# Fitting a minibinder to ribonuclease H

How can a small protein cover a surface that mixes charged side chains, hydrophobic patches and exposed backbone? This site on ribonuclease H from Clostridia has all three, and polar groups buried there need partners to replace the water they lose.

Target sequence: MKVNIYLETDKQCQACIQRKYGYVIEIMHHGQIVTREGFGCVVSTYHQCNLQALAEALARFHSSCEICIHTKDTFVASRVLRISDLAAGGFKDTKGNEIKNADEWRKVYQPIDRLKLEVSSSAGTHSYSQWLQEEMIKHGDS

Starting binder, 84 residues: DGMIEVEVRAGREKALLVLDLEDGAYLVVLFSPRREQFKLLAFYKVKNRAELRRALEKIVAKVREVDPELAERLERRAREVLGI

Predicted complex (target, then binder):
């Protein structure tokens, strides 16, 4: 069974600021599309915000499947494909120091490893980009 | 942000090569138009420019097995962007 995860954020600047994020989990089941959505806020960089959204989406998974992660963030889209290698190296750079966002990457890795998820990705604007951005405006803090 | 990206297209196929400067890795992926997704084709850790050149040769050879035109475009563009 193949599942699509779509990520978006309200802001794409690189600064560490308050950001909104959202995700859509899309499943094709007996010719029907079933979706699950989630939203939140975080004070983070752009990459951390996308990793937060991804970790929250993955936390809702309970069984093995094939996943495709759709995001504008090429950093996330490329690195997630080799996340097992990052984990095998202890989430460390070539100098032996922790990589940037190591904690965020560990949270993403845990469900992928636990459930043996087969990972692919797509980089760029996706089918839910506009919808998620509009919904993030509606999902302000209350 | 610590990555150098090279993307090329030949017909319906894409290749994305990434030099991850923090981890010293190359990521080469193929994009299938029907699936519109990247999967890992090959990755190599490199420490210097000589290893980078050798890794590129290996990556290009692997891409050639799938799509010779894509491999030719990848090699040309990657050498331009990476200065090798």
């Amino acid at each position: 069974m193949k599942v699509n995860i779509y990520l978006e954020t309200d802001k794409q600047c690189q600064a560490c600021i308050q950001r909104k994020y959202g995700y859509v989990i899309e499943i094709m089941h007996h010719g029907q599309i079933v979706t699950r959505e989630g939203f939140g806020c975080v004070v983070s960089t752009y990459h951390q915000c996308n990793l937060q959204a991804l970790a929250e989406a993955l936390a809702r998974f309970h069984s093995s499947c094939e996943i495709c992660i759709h995001t504008k963030d090429t950093f996330v889209a490329s690195r997630v494909l080799r996340i097992s290698d990052l984990a095998a190296g202890g989430f460390k750079d070539t100098k032996g120091n922790e990589i940037k966002n190591a904690d965020e990457w560990r949270k993403v890795y845990q469900p992928i490893d636990r459930l043996k998820l087969e990972v692919s990705s797509s980089a760029g604007t996706h089918s839910y980009s506009q919808w998620l951005q509009e919904e993030m405006i509606k999902h302000g803090d209350s | 942000d610590g990555m150098i990206e090279v993307e090329v297209r030949a017909g319906r196929e894409k290749a994305l090569l990434v030099l991850d400067l923090e981890d010293g890795a190359y990521l080469v992926v193929l994009f299938s138009p029907r699936r519109e997704q990247f999967k890992l084709l090959a990755f190599y850790k490199v420490k210097n420019r000589a290893e980078l050149r050798r890794a590129l040769e290996k990556i290009v050879a692997k891409v050639r097995e799938v799509d010779p035109e894509l491999a030719e475009r990848l090699e040309r563009r990657a050498r331009e962007v990476l200065g090798i």

Every structure and binding verdict here is a prediction from a modelled interface, not a measurement. Each variant is made from the running best, initially the starting binder, and compared with it. Residues belong to the binder unless marked as the target's.

## Variant 1

Is L27→F + L40→F favourable for binding? The prediction is unfavourable. In strand 3, L27 has no steady target contact, while L40 in strand 4 grazes target L81 and R82. The variant cannot be placed reliably, perhaps because one or both rings are too bulky. Both leucines stay.

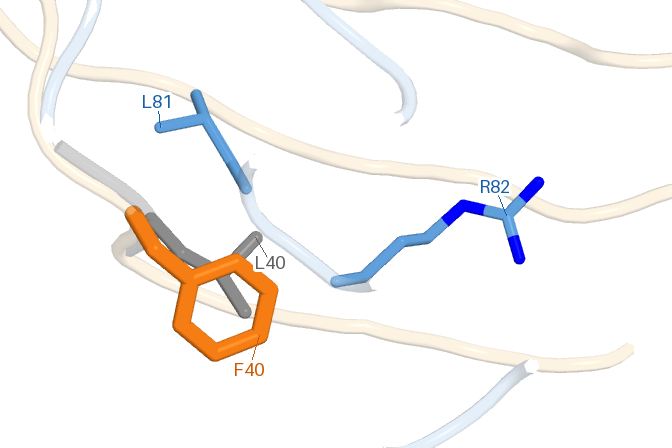
L40→F on the earlier pose near target L81 and R82, with the old side chain gray, the new orange and target residues blue. Dashes in these pictures mark polar contacts in a single prediction; some don't hold up in repeat predictions, and the text doesn't count them.

## Variant 2

Is L16→F worth pursuing? Not for binding, which is predicted to be about unchanged. In strand 2, phenylalanine rests against target T74, which leucine only brushed, but E5 loses its packing there. The effects may cancel, and L16 stays.

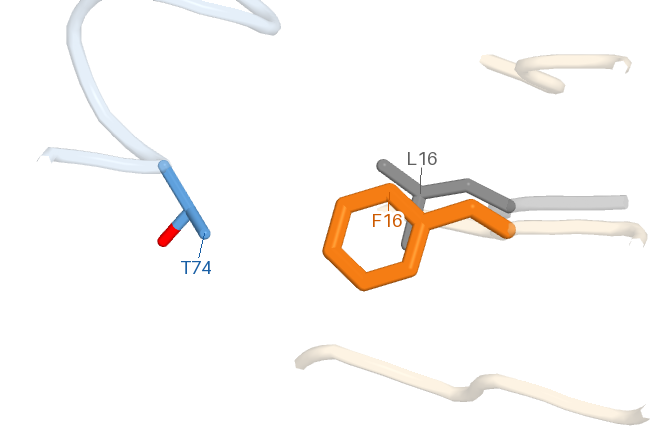
L16→F beside target T74.

## Variant 3

Will D23→N + E36→P let the binder engage more strongly? No, far less strongly in the prediction. Of these loop residues, D23 forms a salt bridge with target R82, though near the like-charged target D85, and E36's backbone hydrogen-bonds to target S122. No dependable pose emerges. Lost charge or proline's backbone constraints could be responsible, and neither change is kept.

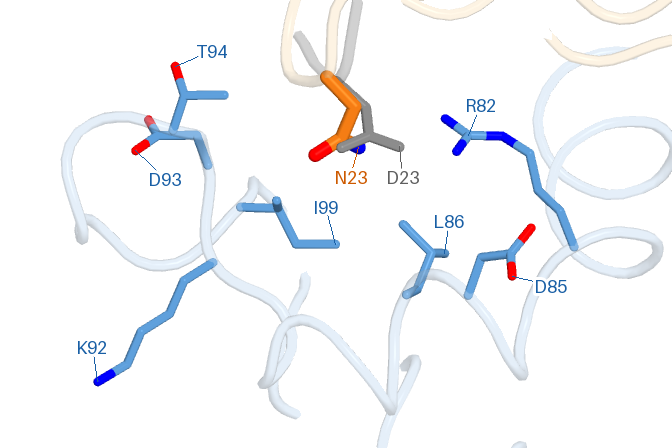
D23→N near target R82, D85 and L86.

## Variant 4

Does Q37→S + L41→F help or hinder binding? Neither; it looks neutral in the model. The shorter loop residue trades hydrogen bonds to target K2 and S120 for glancing contacts, while position 41 in strand 4 stays disengaged. E22 gains packing against target R79, possibly compensating. The running best stands.

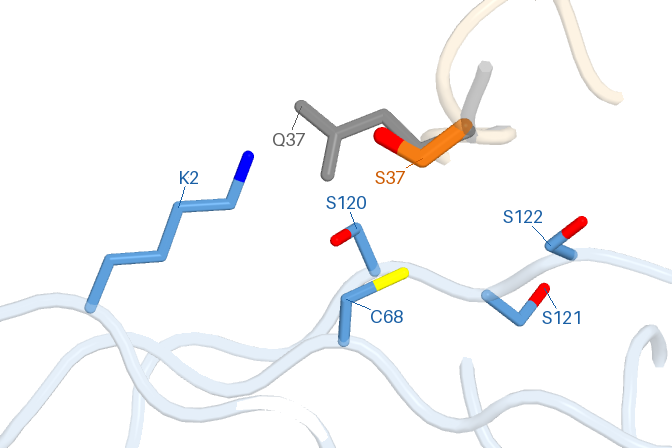
Q37→S near target K2, C68, S120 and S121.

## Variant 5

Is Q37→N + F43→L worth pursuing? Yes, it is predicted to bind far better and becomes the running best. The pose shifts: position 37 leaves target K2 and S120, settles against target A123 and G124, and hydrogen-bonds to target T125's backbone. In strand 4, F43's packing against target D85 gives way to L43's light touch on target L81 and R82.

Elsewhere, E22 gains a backbone hydrogen bond with target T94, D23 meets target L86, and Y26 meets target D85. Some contacts go, including F38's backbone bond with target S121. The new seating probably explains the gain, but neither change can be credited alone.

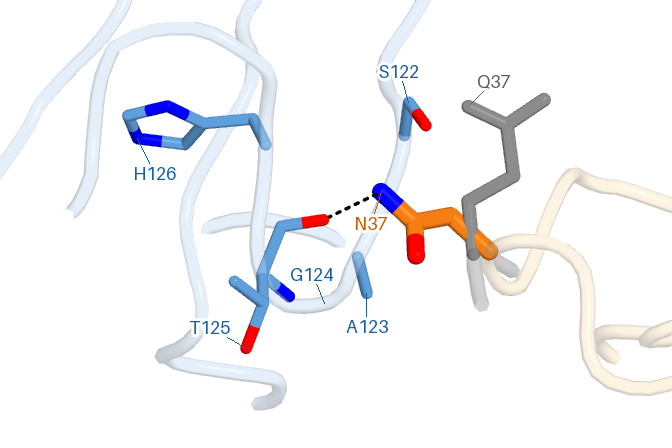
Q37→N near target A123, G124 and T125, with the old binder laid onto the new pose.

## Variant 6

Will E22→K + N37→D strengthen binding? No, predicted binding is far weaker, and both are dropped. Loop residue E22 pairs with target R79, which lysine should repel. Aspartate at 37 lacks the amide hydrogens that could bond to target T125's backbone. Either might explain why no convincing pose appears.

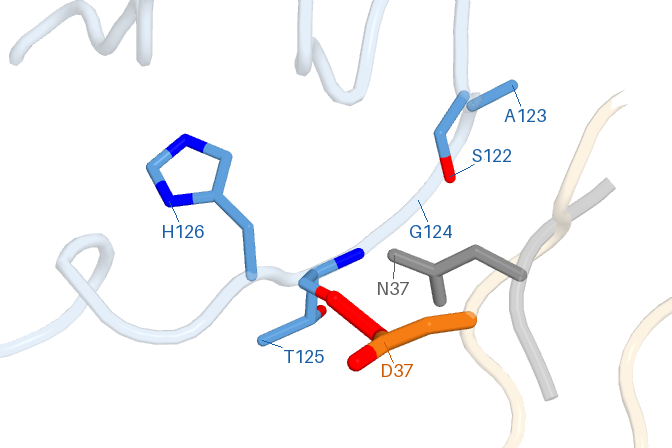
N37→D near target A123, G124 and T125.

## Variant 7

Is Y26→Q + L43→F favourable or unfavourable? Strongly unfavourable, by prediction. Y26 in strand 3 lies against target R82 and D85, and L43 skims target L81 and R82. Removing one ring and restoring the other may upset the fit along this helix, though the variant's placement is uncertain. Neither is retained.

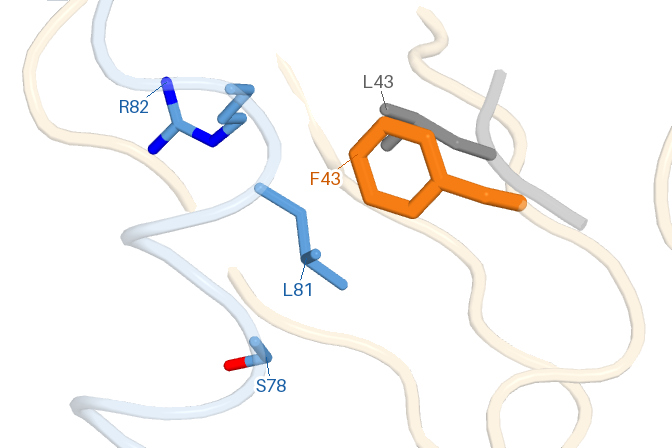
L43→F on the earlier pose near target S78, L81 and R82.

## Variant 8

Is E22→K alone worth pursuing? No, it is predicted to bind far worse, with no reliable pose. Besides pairing with target R79, E22 touches target I99 and hydrogen-bonds to the backbones of target T94 and K100. A positive charge probably suits this basic patch poorly, and E22 stays. This change could account for variant 6, leaving the effect of N37→D unknown.

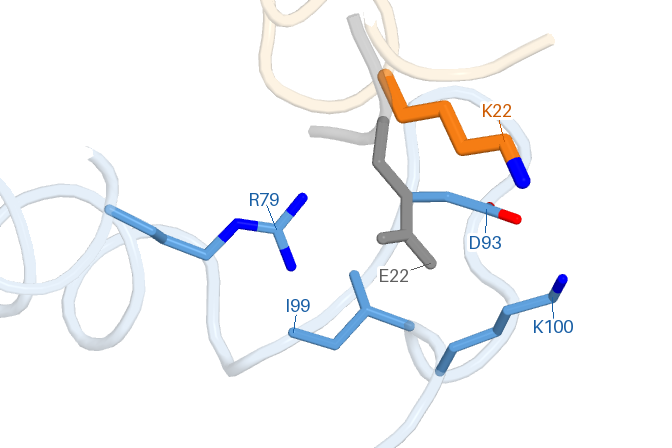
E22→K on the earlier pose near target R79, I99 and K100.

## Variant 9

Will E5→S tighten the binder's hold? No, the modelled hold is far weaker, with no settled pose. E5 in strand 1 hydrogen-bonds to target T74. Serine can also form hydrogen bonds, but may be too short to reach. It is discarded.

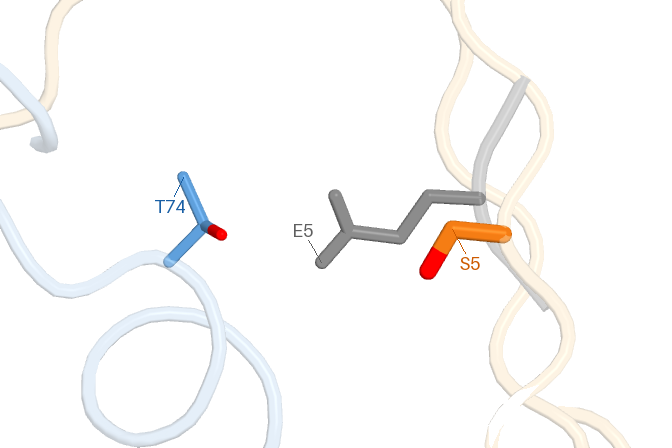
E5→S on the earlier pose beside target T74.

## Variant 10

Does L16→E + E22→K favour binding? No, the prediction is strongly unfavourable, and both are dropped. L16, which packs against target T74, becomes charged, and the partner of target R79 reverses charge. No trustworthy pose results. Since E22→K does this alone, little can be concluded about L16→E.

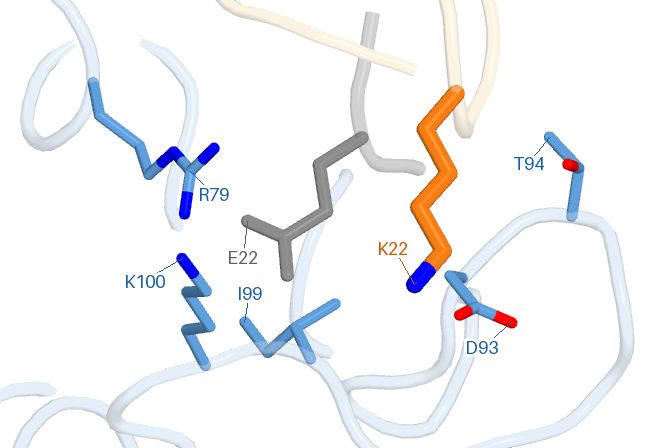
E22→K on the earlier pose near target R79, T94 and K100.

## Variant 11

Is K39→S worth keeping? No, it is predicted to bind worse, so lysine stays. Either side chain at this strand 4 position only brushes target S121 and S122. The contacts do not explain the loss.

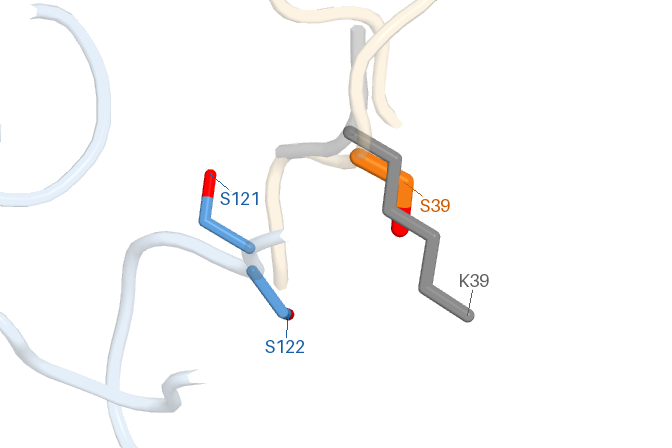
K39→S beside target S121 and S122.

## Variant 12

Will M3→V engage the target more strongly? No, far less strongly in the model, which cannot place it confidently. M3 in strand 1 lies against target F75. Flexible methionine can mould itself to an aromatic ring, whereas short, branched valine may not reach it. M3 remains.

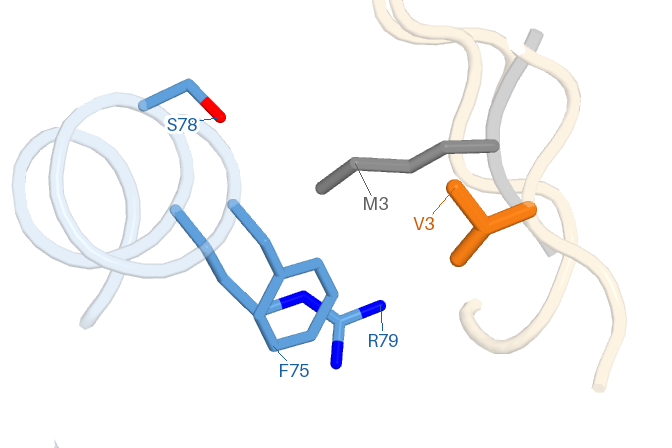
M3→V near target F75, S78 and R79.

## Variant 13

Is D23→Y + K39→L favourable for binding? It is predicted to be strongly unfavourable, and neither is kept. D23 pairs with target R82 and rests on target L86, while K39 grazes target S121 and S122. The new pose is unresolved. Losing the salt bridge is a plausible cause, but replacing K39 may also contribute.

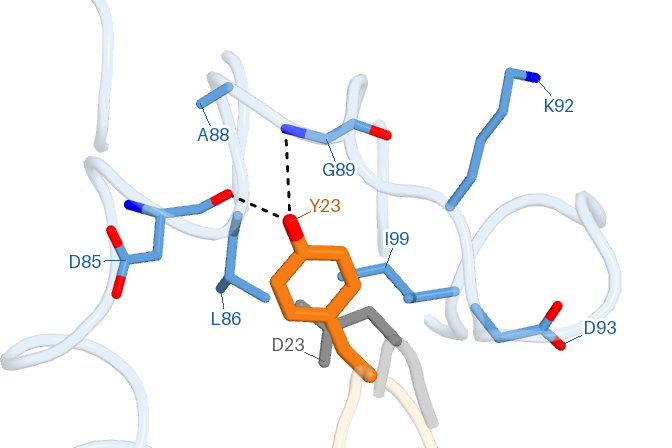
D23→Y near target D85, L86 and K92.

## Variant 14

Is E5→Q worth pursuing? Yes, it is predicted to bind better and becomes the running best. Glutamine preserves the hydrogen bond to target T74, and V18 gains packing against target S78. Taken with the serine result, this suggests that position 5 needs polar reach but no negative charge.

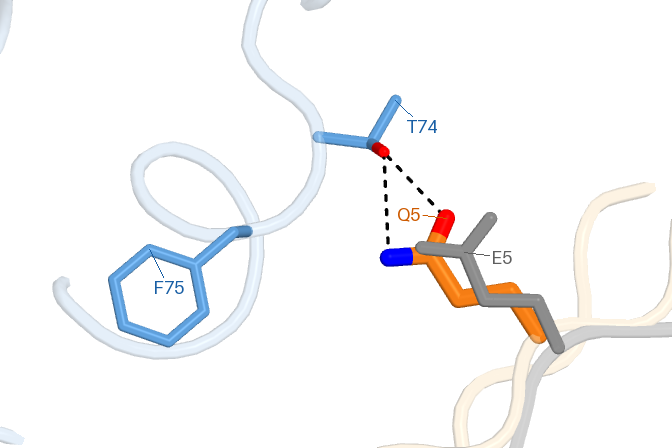
E5→Q beside target T74 and F75.

## Variant 15

Will F38→L + L43→F strengthen binding? No, computed binding is far weaker. The pose shifts, and position 38 in strand 4 switches its backbone bond from target A123 to target S121. F43 lies against target R82 and D85, but Y26 loses target D85, L16 loses target T74, and E22 loses target T94. Reseating may outweigh the new packing. Both changes are dropped.

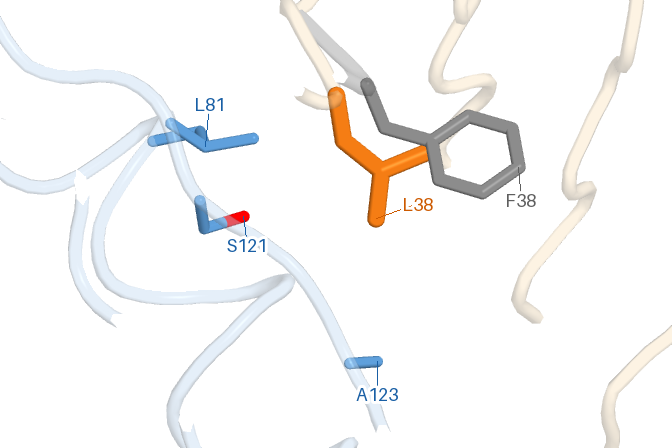
F38→L near target L81, S121 and A123, with the old binder laid onto the new pose.

## Variant 16

Does V18→N + N37→S help or hinder? It greatly hinders predicted binding, and neither is kept. In strand 2, polar asparagine only skims target S78, where valine packed. Serine gives up N37's hold on the target's A123–T125 loop. The binder shifts, and Q5 and L16 lose their interactions with target T74. Either change could be responsible.

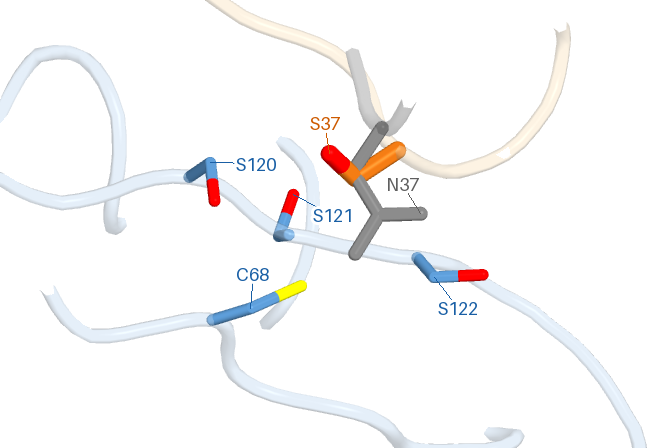
N37→S near target C68, S120 and S121, with the old binder laid onto the new pose.

## Variant 17

Is L30→G + F38→P worth pursuing? No, it is predicted to bind far worse, without a credible pose. F38 packs against target A123 and pairs with its backbone; proline lacks a backbone NH and suits strands poorly. L30 hardly reaches target L81, but glycine could loosen strand 3. The running best stands.

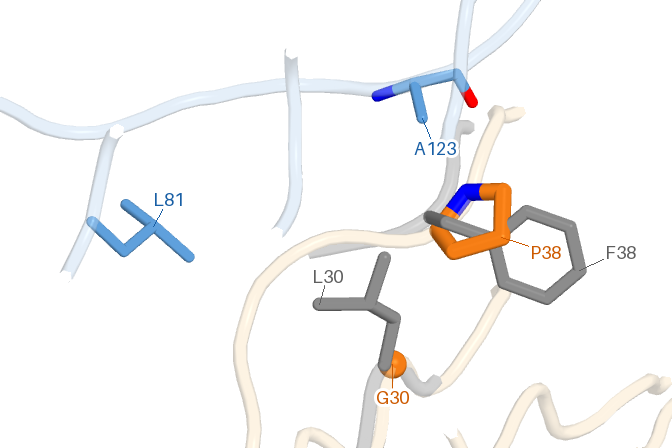
L30→G + F38→P on the earlier pose near target L81 and A123.

## Variant 18

Will D23→Q + N37→L give a stronger hold? No, a far weaker one is predicted. Q23 hydrogen-bonds to target R82 and the backbones of target L86 and K92, but the salt bridge is gone. L37 loses the bond to target T125 and merely brushes target H70 and S122. The new bonds apparently cannot repay these losses, and both changes are dropped.

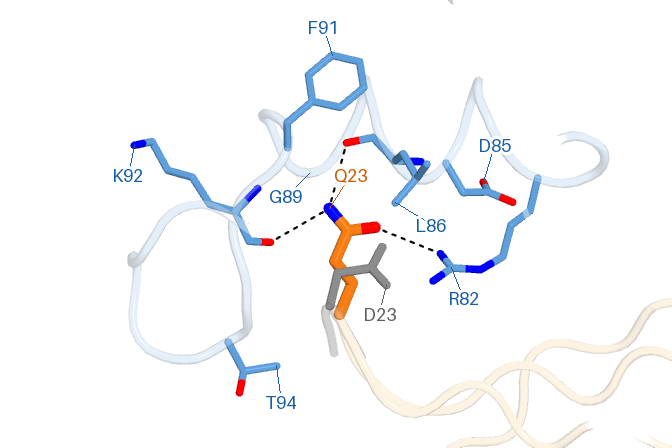
D23→Q near target R82, L86 and K92.

## Variant 19

Is L27→Y favourable for binding? The prediction is unfavourable. Unlike the disengaged leucine, tyrosine packs against target S78 and R82 and hydrogen-bonds to the former's backbone. However, the pose shifts, breaking the interactions of Q5 and L16 with target T74 and of V18 with target S78. The local gain seems to cost more elsewhere, and L27 stays.

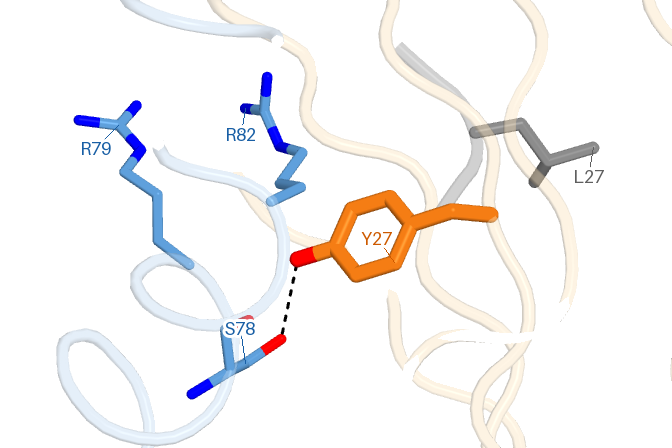
L27→Y near target S78, R79 and R82, with the old binder laid onto the new pose.

## What this target wants

The overall best is variant 14, carrying E5→Q + Q37→N + F43→L. Its interface is confidently modelled, and it is predicted to bind far better than the start.

Final sequence: DGMIQVEVRAGREKALLVLDLEDGAYLVVLFSPRRENFKLLALYKVKNRAELRRALEKIVAKVREVDPELAERLERRAREVLGI

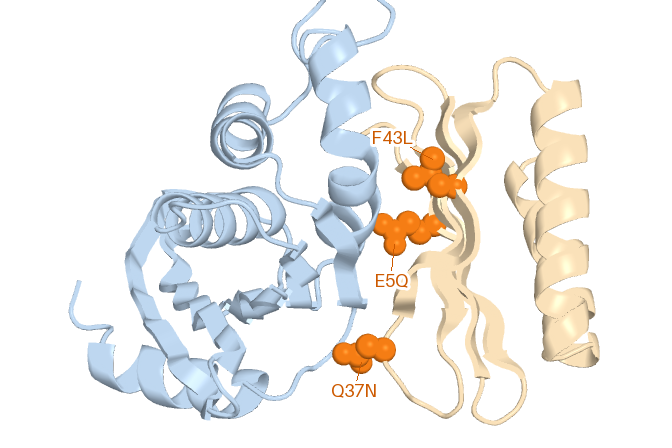
The final complex, with the target pale blue, the binder pale orange and side chains that differ from the start as orange spheres.

The predictions favour acidic residues at 20, 22 and 23 facing target R79 and R82, with the clearest evidence for E22. They also favour a long hydrophobic side chain at 3 against target F75, a long, neutral polar one at 5 reaching target T74, and lysine over serine at 39.

Support for N37's short amide at the target's A123–T125 loop, and for leucine at 43, comes from paired changes. So does support for hydrophobic V18 and aromatic Y26 and F38, while position 16 accepts leucine or phenylalanine.

The models argue against reversing the charge at 22, shortening 3 or 5, and adding bulk at 27, where new contacts can displace existing ones.